Designing a small binder for a bacterial thioredoxin family protein

Our target is a bacterial protein of the thioredoxin family, or possibly one domain of it. Its sequence is: MPEEETGPVIKILGPGCPNCRRLEELVMEVLAELNLAVAVETVKDINEIAAHGVFGTPALIINKEIKVMGKVPGREALKEWLSGLHA

We start from a helical minibinder of 92 residues: SLLDEAERELRRMFEKHELMVNKFIEYFARKGEIDEEEARDNFSSMFESFVYSIPDEELRRVILENFDEFFERFFREMLEELRRKVRERKNQ

In silico complex, binder last:
């Protein structure tokens, strides 16, 4: 079986705006609630963020898919997305 | 003045981060018709990103204290650019 898991499963994109901090906190809260140990990366450089196809922050990427851009998701939607992850 | 310095720094952020600006413009210009409320919502997110990326805390604070004035001016300019791009695509 190939061992190709080299990047983080979760990326939080944003330069440290208030909603960016809220997203970071919410993600960590939900991961703790679900008892999930998954890699989380934060990307704060605007040009790197844009390279992901994003033009609004905060943005959340899970398994290379943009889940939200320019807003903080609802807790229940986030729980559904993260519940599909297995450590 | 400090307001003038803040505006210059904010314009520098738009120049520095033109990749994101161009993705915003292409997204809305490609639609052929501009939904101003959607454009405003997305622009406000991008605009906030640029403001919080300003390294000079004093200039960043000046912009935040005068946010509505800076936002409306920059958004109006962006809408004019979006309308121009839509016209260009229709004339091809």
């Amino acid at each position: 079986m190939p061992e190709e898991e080299t990047g983080p499963v979760i990326k939080i994109l944003g330069p440290g705006c208030p909603n960016c901090r809220r997203l970071e906190e919410l993600v960590m809260e939900v991961l703790a609630e679900l008892n999930l140990a998954v890699a989380v990366e934060t990307v704060k450089d605007i040009n790197e963020i844009a390279a992901h196809g994003v033009f609004g922050t905060p943005a959340l990427i899970i398994n290379k898919e943009i889940k939200v851009m320019g807003k903080v998701p609802g807790r229940e939607a986030l729980k559904e997305w993260l519940s599909g992850l297995h450590a | 003045s400090l307001l003038d310095e803040a505006e210059r720094e904010l314009r520098r952020m738009f120049e520095k981060h033109e990749l994101m600006v161009n993705k915003f413009i292409e997204y809305f210009a490609r639609k052929g018709e501009i939904d101003e409320e959607e454009a405003r919502d997305n622009f406000s997110s991008m605009f906030e990103s640029f403001v919080y990326s300003i390294p000079d805390e004093e200039l960043r604070r000046v912009i935040l204290e005068n946010f509505d004035e800076f936002f409306e001016r920059f958004f109006r300019e962006m809408l004019e650019e979006l309308r121009r791009k839509v016209r260009e695509r229709k004339n091809q």

The site on the target combines a helical stretch carrying I46, N47, I49, A50 and A51, a loop from G53 to T57, the nearby M69 and G70, and a patch formed by P15, C17 and P18. Every structure and every effect on binding here comes from a computational model, so these are plausible estimates and nothing has been measured.

Initially, the binder's second helix lays L19, M20, K23, F24 and Y27 across the target's helical stretch and F55. From its third helix, N42 touches F55, S45 and S49 hydrogen bond to T57, F50 meets I46, and Y52 covers C17 and P18. Each round mutates the best design so far, which we call the reference. Mutations always refer to the binder.

Round one, F24R+E48W, is strongly disfavored by the calculation. The binder's F24 originally rests against the target's F55, while E48 has no lasting partner. The model cannot place the variant reliably, so we have no new contacts to read. Trading an aromatic ring for a charge beside F55 is a plausible cost, though the bulky tryptophan may contribute.

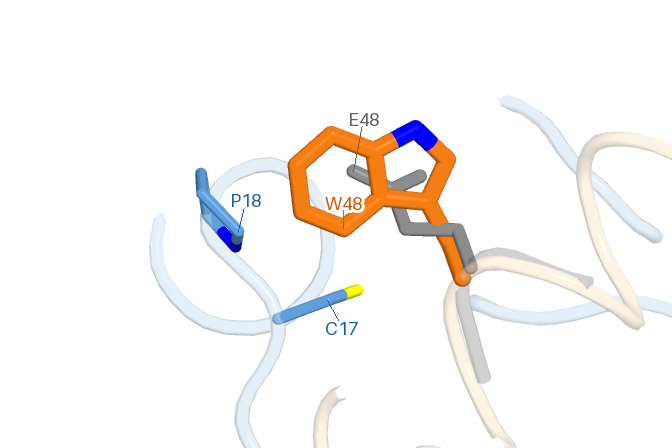
E48W near the target's C17 and P18, with the variant laid onto the earlier pose, the old side chain gray, the new one orange and target residues blue. Here and below, any dashes link polar atoms that lie close in one sampled model; a bond that most other predictions lack is treated as absent in the text.

In round two, M20L+S45L+Y52M+S53F is far inferior by the score. The binder's M20 normally reaches four target residues, I46, I49, A50 and F55, and a branched leucine may not follow the same path. The variant also gives up the hydroxyl at 45 and the ring at 52, and adds bulk at 53, near the target's I46. Its binding mode is uncertain, and we cannot divide the blame.

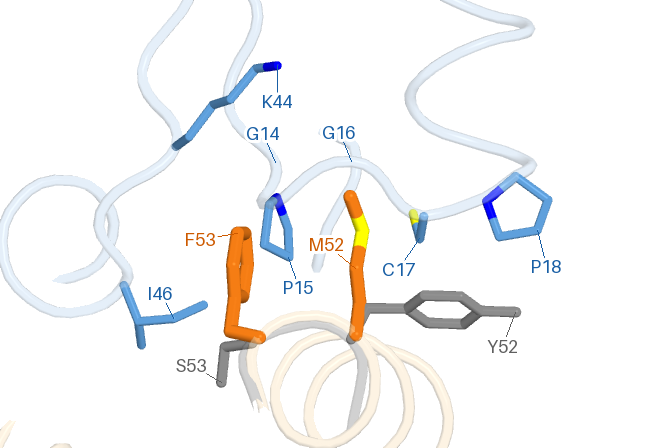
Y52M and S53F, laid onto the earlier pose, with the target's P15, C17, P18 and I46.

Round three brings K23R+S53D, which is expected to hurt. In the reference, K23 lies along the target's A50, G53 and F55, and the binder's S53 grazes I46. No dependable complex emerges. Arginine preserves the charge and long chain, so I suspect the aspartate, which would put a charge beside a hydrophobic side chain.

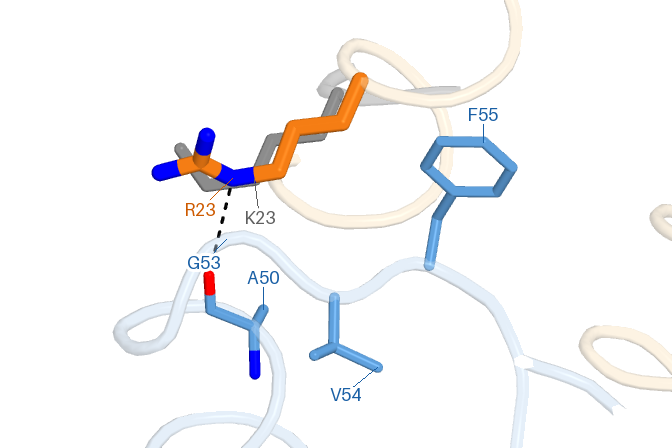
K23R with the target's A50, G53, V54 and F55.

The calculation disfavors round four, S45A+M46S. Alanine cannot make the hydrogen bond from the binder's S45 to the target's T57 backbone, and serine shortens M46, which brushes the target's F55 and G56. Both changes remove material facing that loop, but with the pose unresolved, we cannot say which matters.

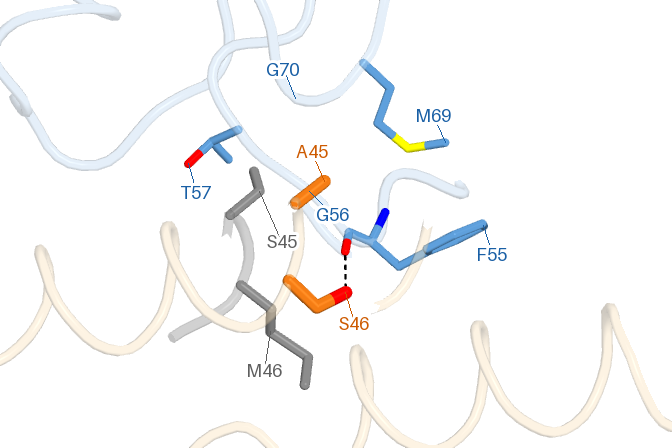
S45A and M46S beside the target's F55, G56 and T57.

For round five we have H17T+M20I+Y27E+E48R, computed to be very unfavorable. The binder's H17 had touched the target's I46 and hydrogen bonded to N47, and threonine has less reach. The flexible M20 becomes a stiffer isoleucine, the Y27 ring beside the target's F55 becomes an acid, and position 48 reverses charge. Again the docking is unreliable, with several possible culprits.

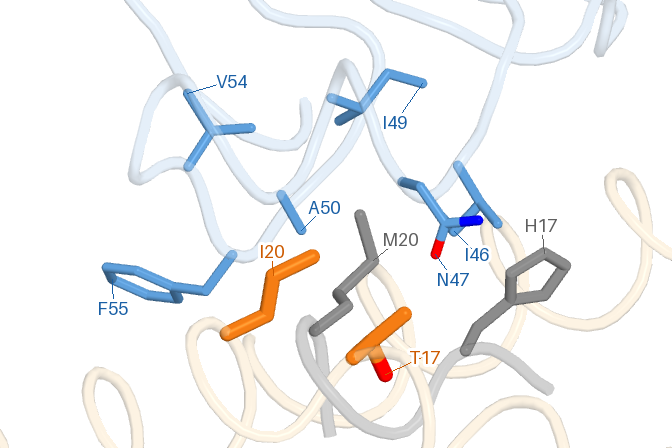
M20I and H17T with the target's I46, N47, I49, A50 and F55.

Round six, M20F+Y27F+F28M+E48M, is expected to hurt badly. These replacements are all hydrophobic, and three occupy positions that touch or skim the target's F55, yet the model finds no convincing arrangement. Perhaps shape matters as much as greasiness, since a rigid ring at 20 may not fit where methionine does.

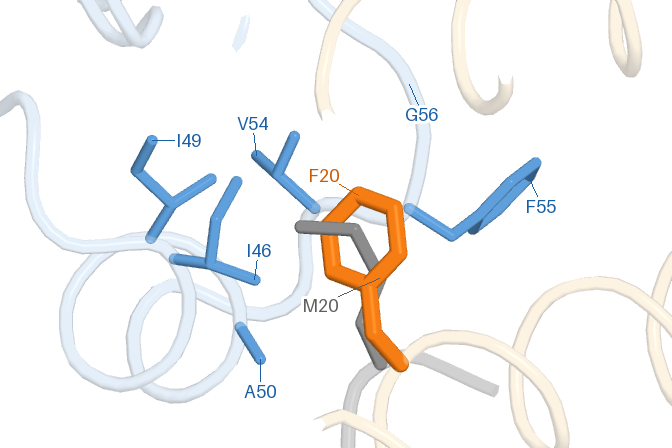
M20F among the target's I46, I49, A50 and F55.

Round seven, A29V+N42Q, is favored by the calculation and becomes the reference. Position 29 makes no persistent target contact before or after, and the binder's Q42 leans on the target's F55 just as N42 did. The contacts therefore do not explain the gain. Glutamine is longer and generally suits a helix better than asparagine, which may play a part.

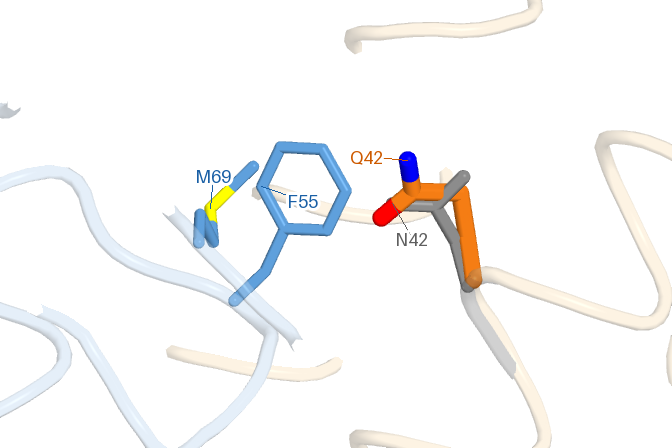
N42Q with the target's F55 and M69.

With L19S+Y27F, round eight is inferior by the score. The binder's L19 had covered the target's A50, whereas serine only skims A50 and N47. Phenylalanine at 27 keeps the contact with the target's F55. The lost hydrophobic cover at 19 looks the likelier cause, although the missing tyrosine hydroxyl is not tested separately.

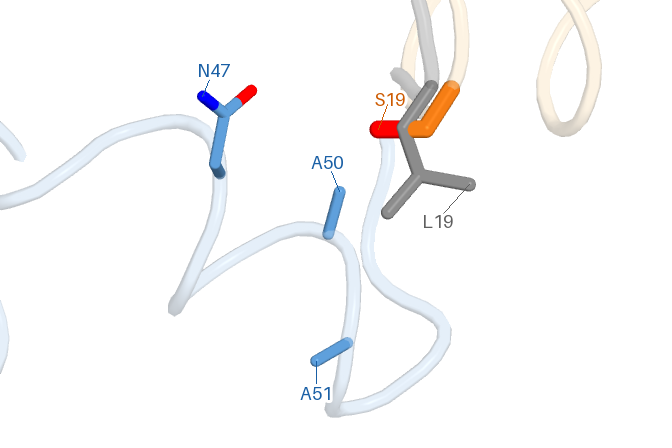
L19S near the target's N47, A50 and A51.

Round nine tries L19Y+M20F+S45A+Y52T, and the calculation strongly disfavors it. Two large rings replace the side chains facing the target's A50, the hydrogen bond donor at 45 goes, and a short threonine replaces the ring over the target's C17 and P18. No trustworthy pose results. Every variant that replaces M20 has fared very poorly, though always with other mutations alongside.

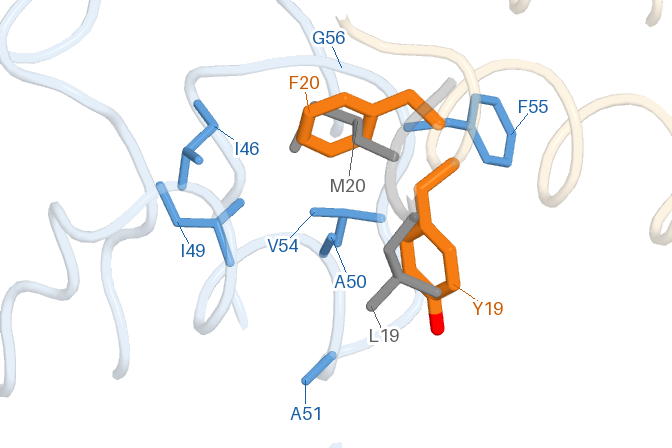
M20F and L19Y with the target's I46, I49, A50, A51 and F55.

In round ten, L2R+K23R+S44R+S49T is computed to be favorable, and we carry all four mutations forward. The binder's K23 was by now touching only the target's F55. Arginine also reaches G53 and hydrogen bonds to the backbone of A50. At binder position 49, threonine keeps serine's contact with the target's P15 and its hydrogen bond to T57, while adding packing against T57 and a bond to its backbone. The arginines at 2 and 44 find no stable partner on the target. Elsewhere, the binder's S53 settles against I46, and S45 loses its packing with G56.

The richer contacts at 23 and 49 probably explain the gain, though neither is isolated. Since K23R appears here too, the aspartate becomes a stronger suspect for round three.

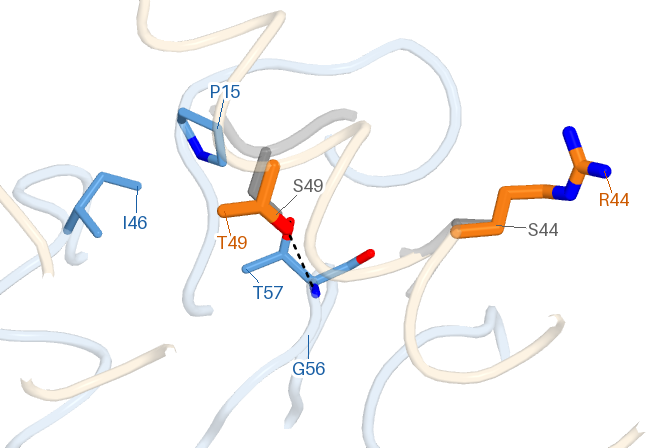
S49T and S44R with the target's P15, I46, G56 and T57.

Round eleven, Y27S+S53Y, leaves the score essentially unchanged, so the reference stays. Serine at 27 still touches the target's F55. Tyrosine at 53 extends beyond the target's I46 to P15 and K44, hydrogen bonding to the K44 backbone. The binder's M46 gains contact with F55 and Y52 with P15, but T49 loses P15 and H17 loses its bond to N47. Gains and losses may cancel, so added contacts need not mean a better design.

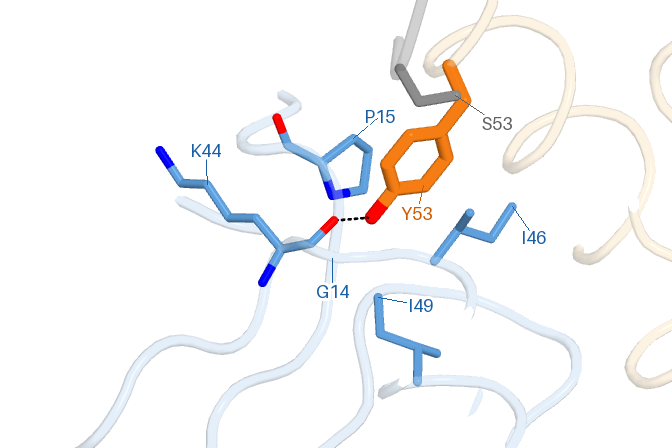
S53Y with the target's P15, K44 and I46.

Next, S45N+S53A in round twelve is expected to help, and it gives us a new reference. The binder's N45 gives up serine's hydrogen bond to the target's T57 backbone and lies against G70 instead. Alanine at 53 keeps the contact with the target's I46, while the binder's H17 loses its bond to N47. Evidently neither hydrogen bond is indispensable in the model. Alanine favors helices and offers a nonpolar face to isoleucine, which could account for some of the benefit.

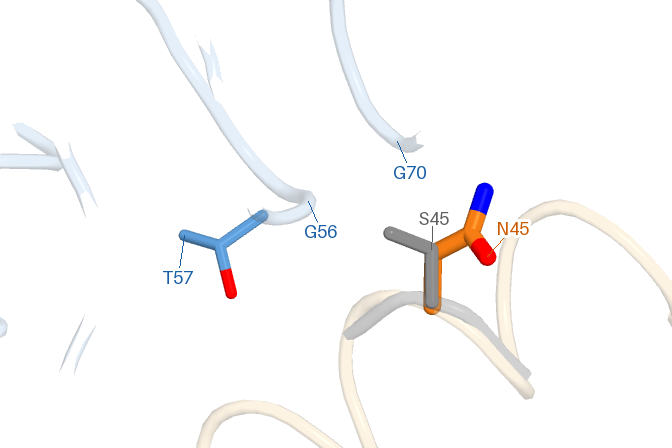
S45N with the target's G56, T57 and G70.

Round thirteen, R23P+F24W, comes out far inferior by the score. Proline loses everything that R23 did at the target's A50, G53 and F55, and the binder's L19 also comes away from A50. Tryptophan still meets F55. New hydrogen bonds, from the binder's H17 to N47 and from N45 to the G70 backbone, do not compensate. Proline lacks a backbone NH, so it probably disturbs the second helix as well.

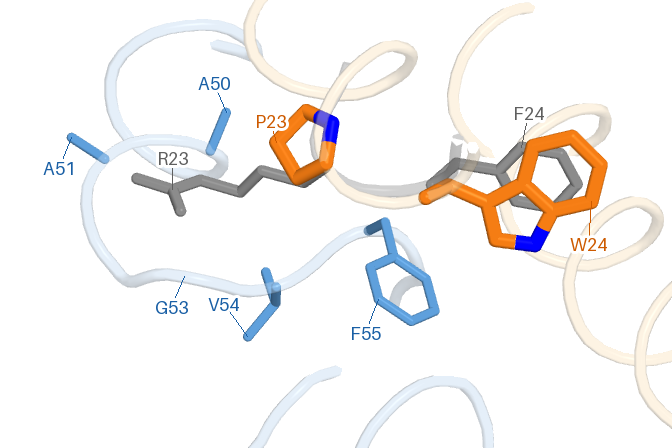
R23P and F24W with the target's A50, G53 and F55.

The pair in round fourteen, L19E+Y52E, is computed to be highly unfavorable. Glutamate at 19 still touches the target's A50. At 52, it keeps the target's C17 but loses P18, and the binder's A53 also parts from I46. Both mutations put charge against largely nonpolar surface, where shedding water is likely costly. Tyrosine's flat ring is also a more natural partner for proline.

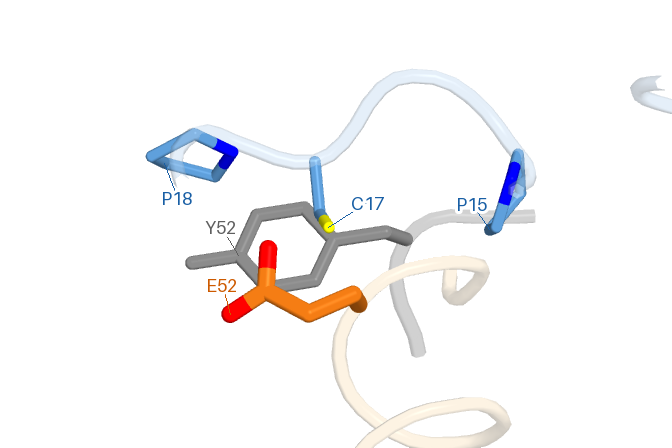
Y52E with the target's P15, C17 and P18.

Round fifteen, N45T+T49V, is expected to hurt substantially. Threonine at 45 stays against the target's G70. Valine at 49 has nearly the shape of threonine and contacts the target's I46, G56 and T57, but it loses P15 and the hydrogen bonds to T57. The binder's H17 regains its bond to N47 without rescuing the design. The missing hydroxyl at 49 is the most direct explanation, although the change at 45 could contribute.

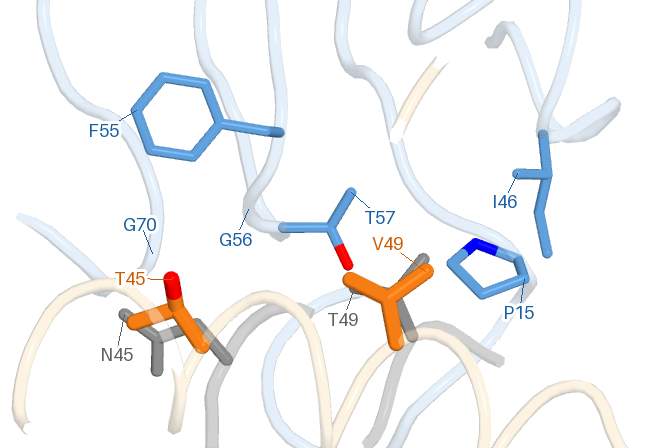
T49V and N45T with the target's P15, I46, G56, T57 and G70.

In round sixteen, K16E+F50L is superior by the score and is kept. The binder's residue 16 only grazes the target's N47 with either charge, and leucine at 50 makes less contact with the target's I46 than phenylalanine did. The contacts offer no clear reason for the improvement, which might involve the binder's own packing or charge balance.

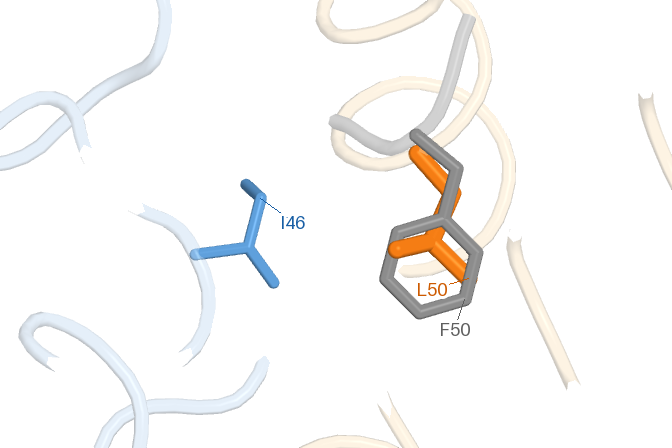
F50L beside the target's I46.

That design is the best overall, with a confidently modelled interface, and the calculation favors it by a wide margin over the start. It carries L2R+K16E+K23R+A29V+N42Q+S44R+S45N+S49T+F50L+S53A, and its sequence is: SRLDEAERELRRMFEEHELMVNRFIEYFVRKGEIDEEEARDQFRNMFETLVYAIPDEELRRVILENFDEFFERFFREMLEELRRKVRERKNQ

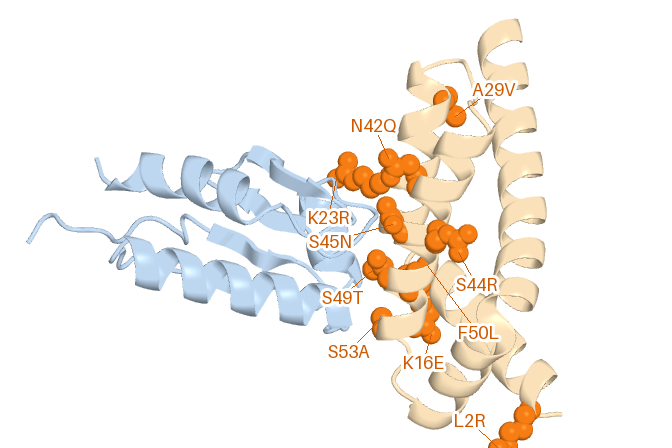
The final complex, with the target pale blue, the binder pale orange and the side chains that differ from the start as orange spheres.

So what does this target want from a binder? The predictions favor hydrophobic cover for its I46, I49, A50 and F55, supplied by a flexible methionine at binder position 20, leucine at 19 and phenylalanine at 24. The binder's Y27 and Q42 complete the surroundings of F55, though 27 seems more forgiving. They favor arginine at 23, reaching the target's A50 backbone, and threonine at 49, whose hydroxyl engages the target's T57. Tyrosine at 52 suits the target's P15, C17 and P18, asparagine at 45 sits against G70, and alanine at 53 is enough beside I46.

The calculation disfavors designs that replace M20, put proline in the second helix, remove the hydroxyl at 49, or bring charge onto the nonpolar patches at binder positions 19, 24, 52 and 53. Because the mutations always came in groups, each of these preferences remains an inference.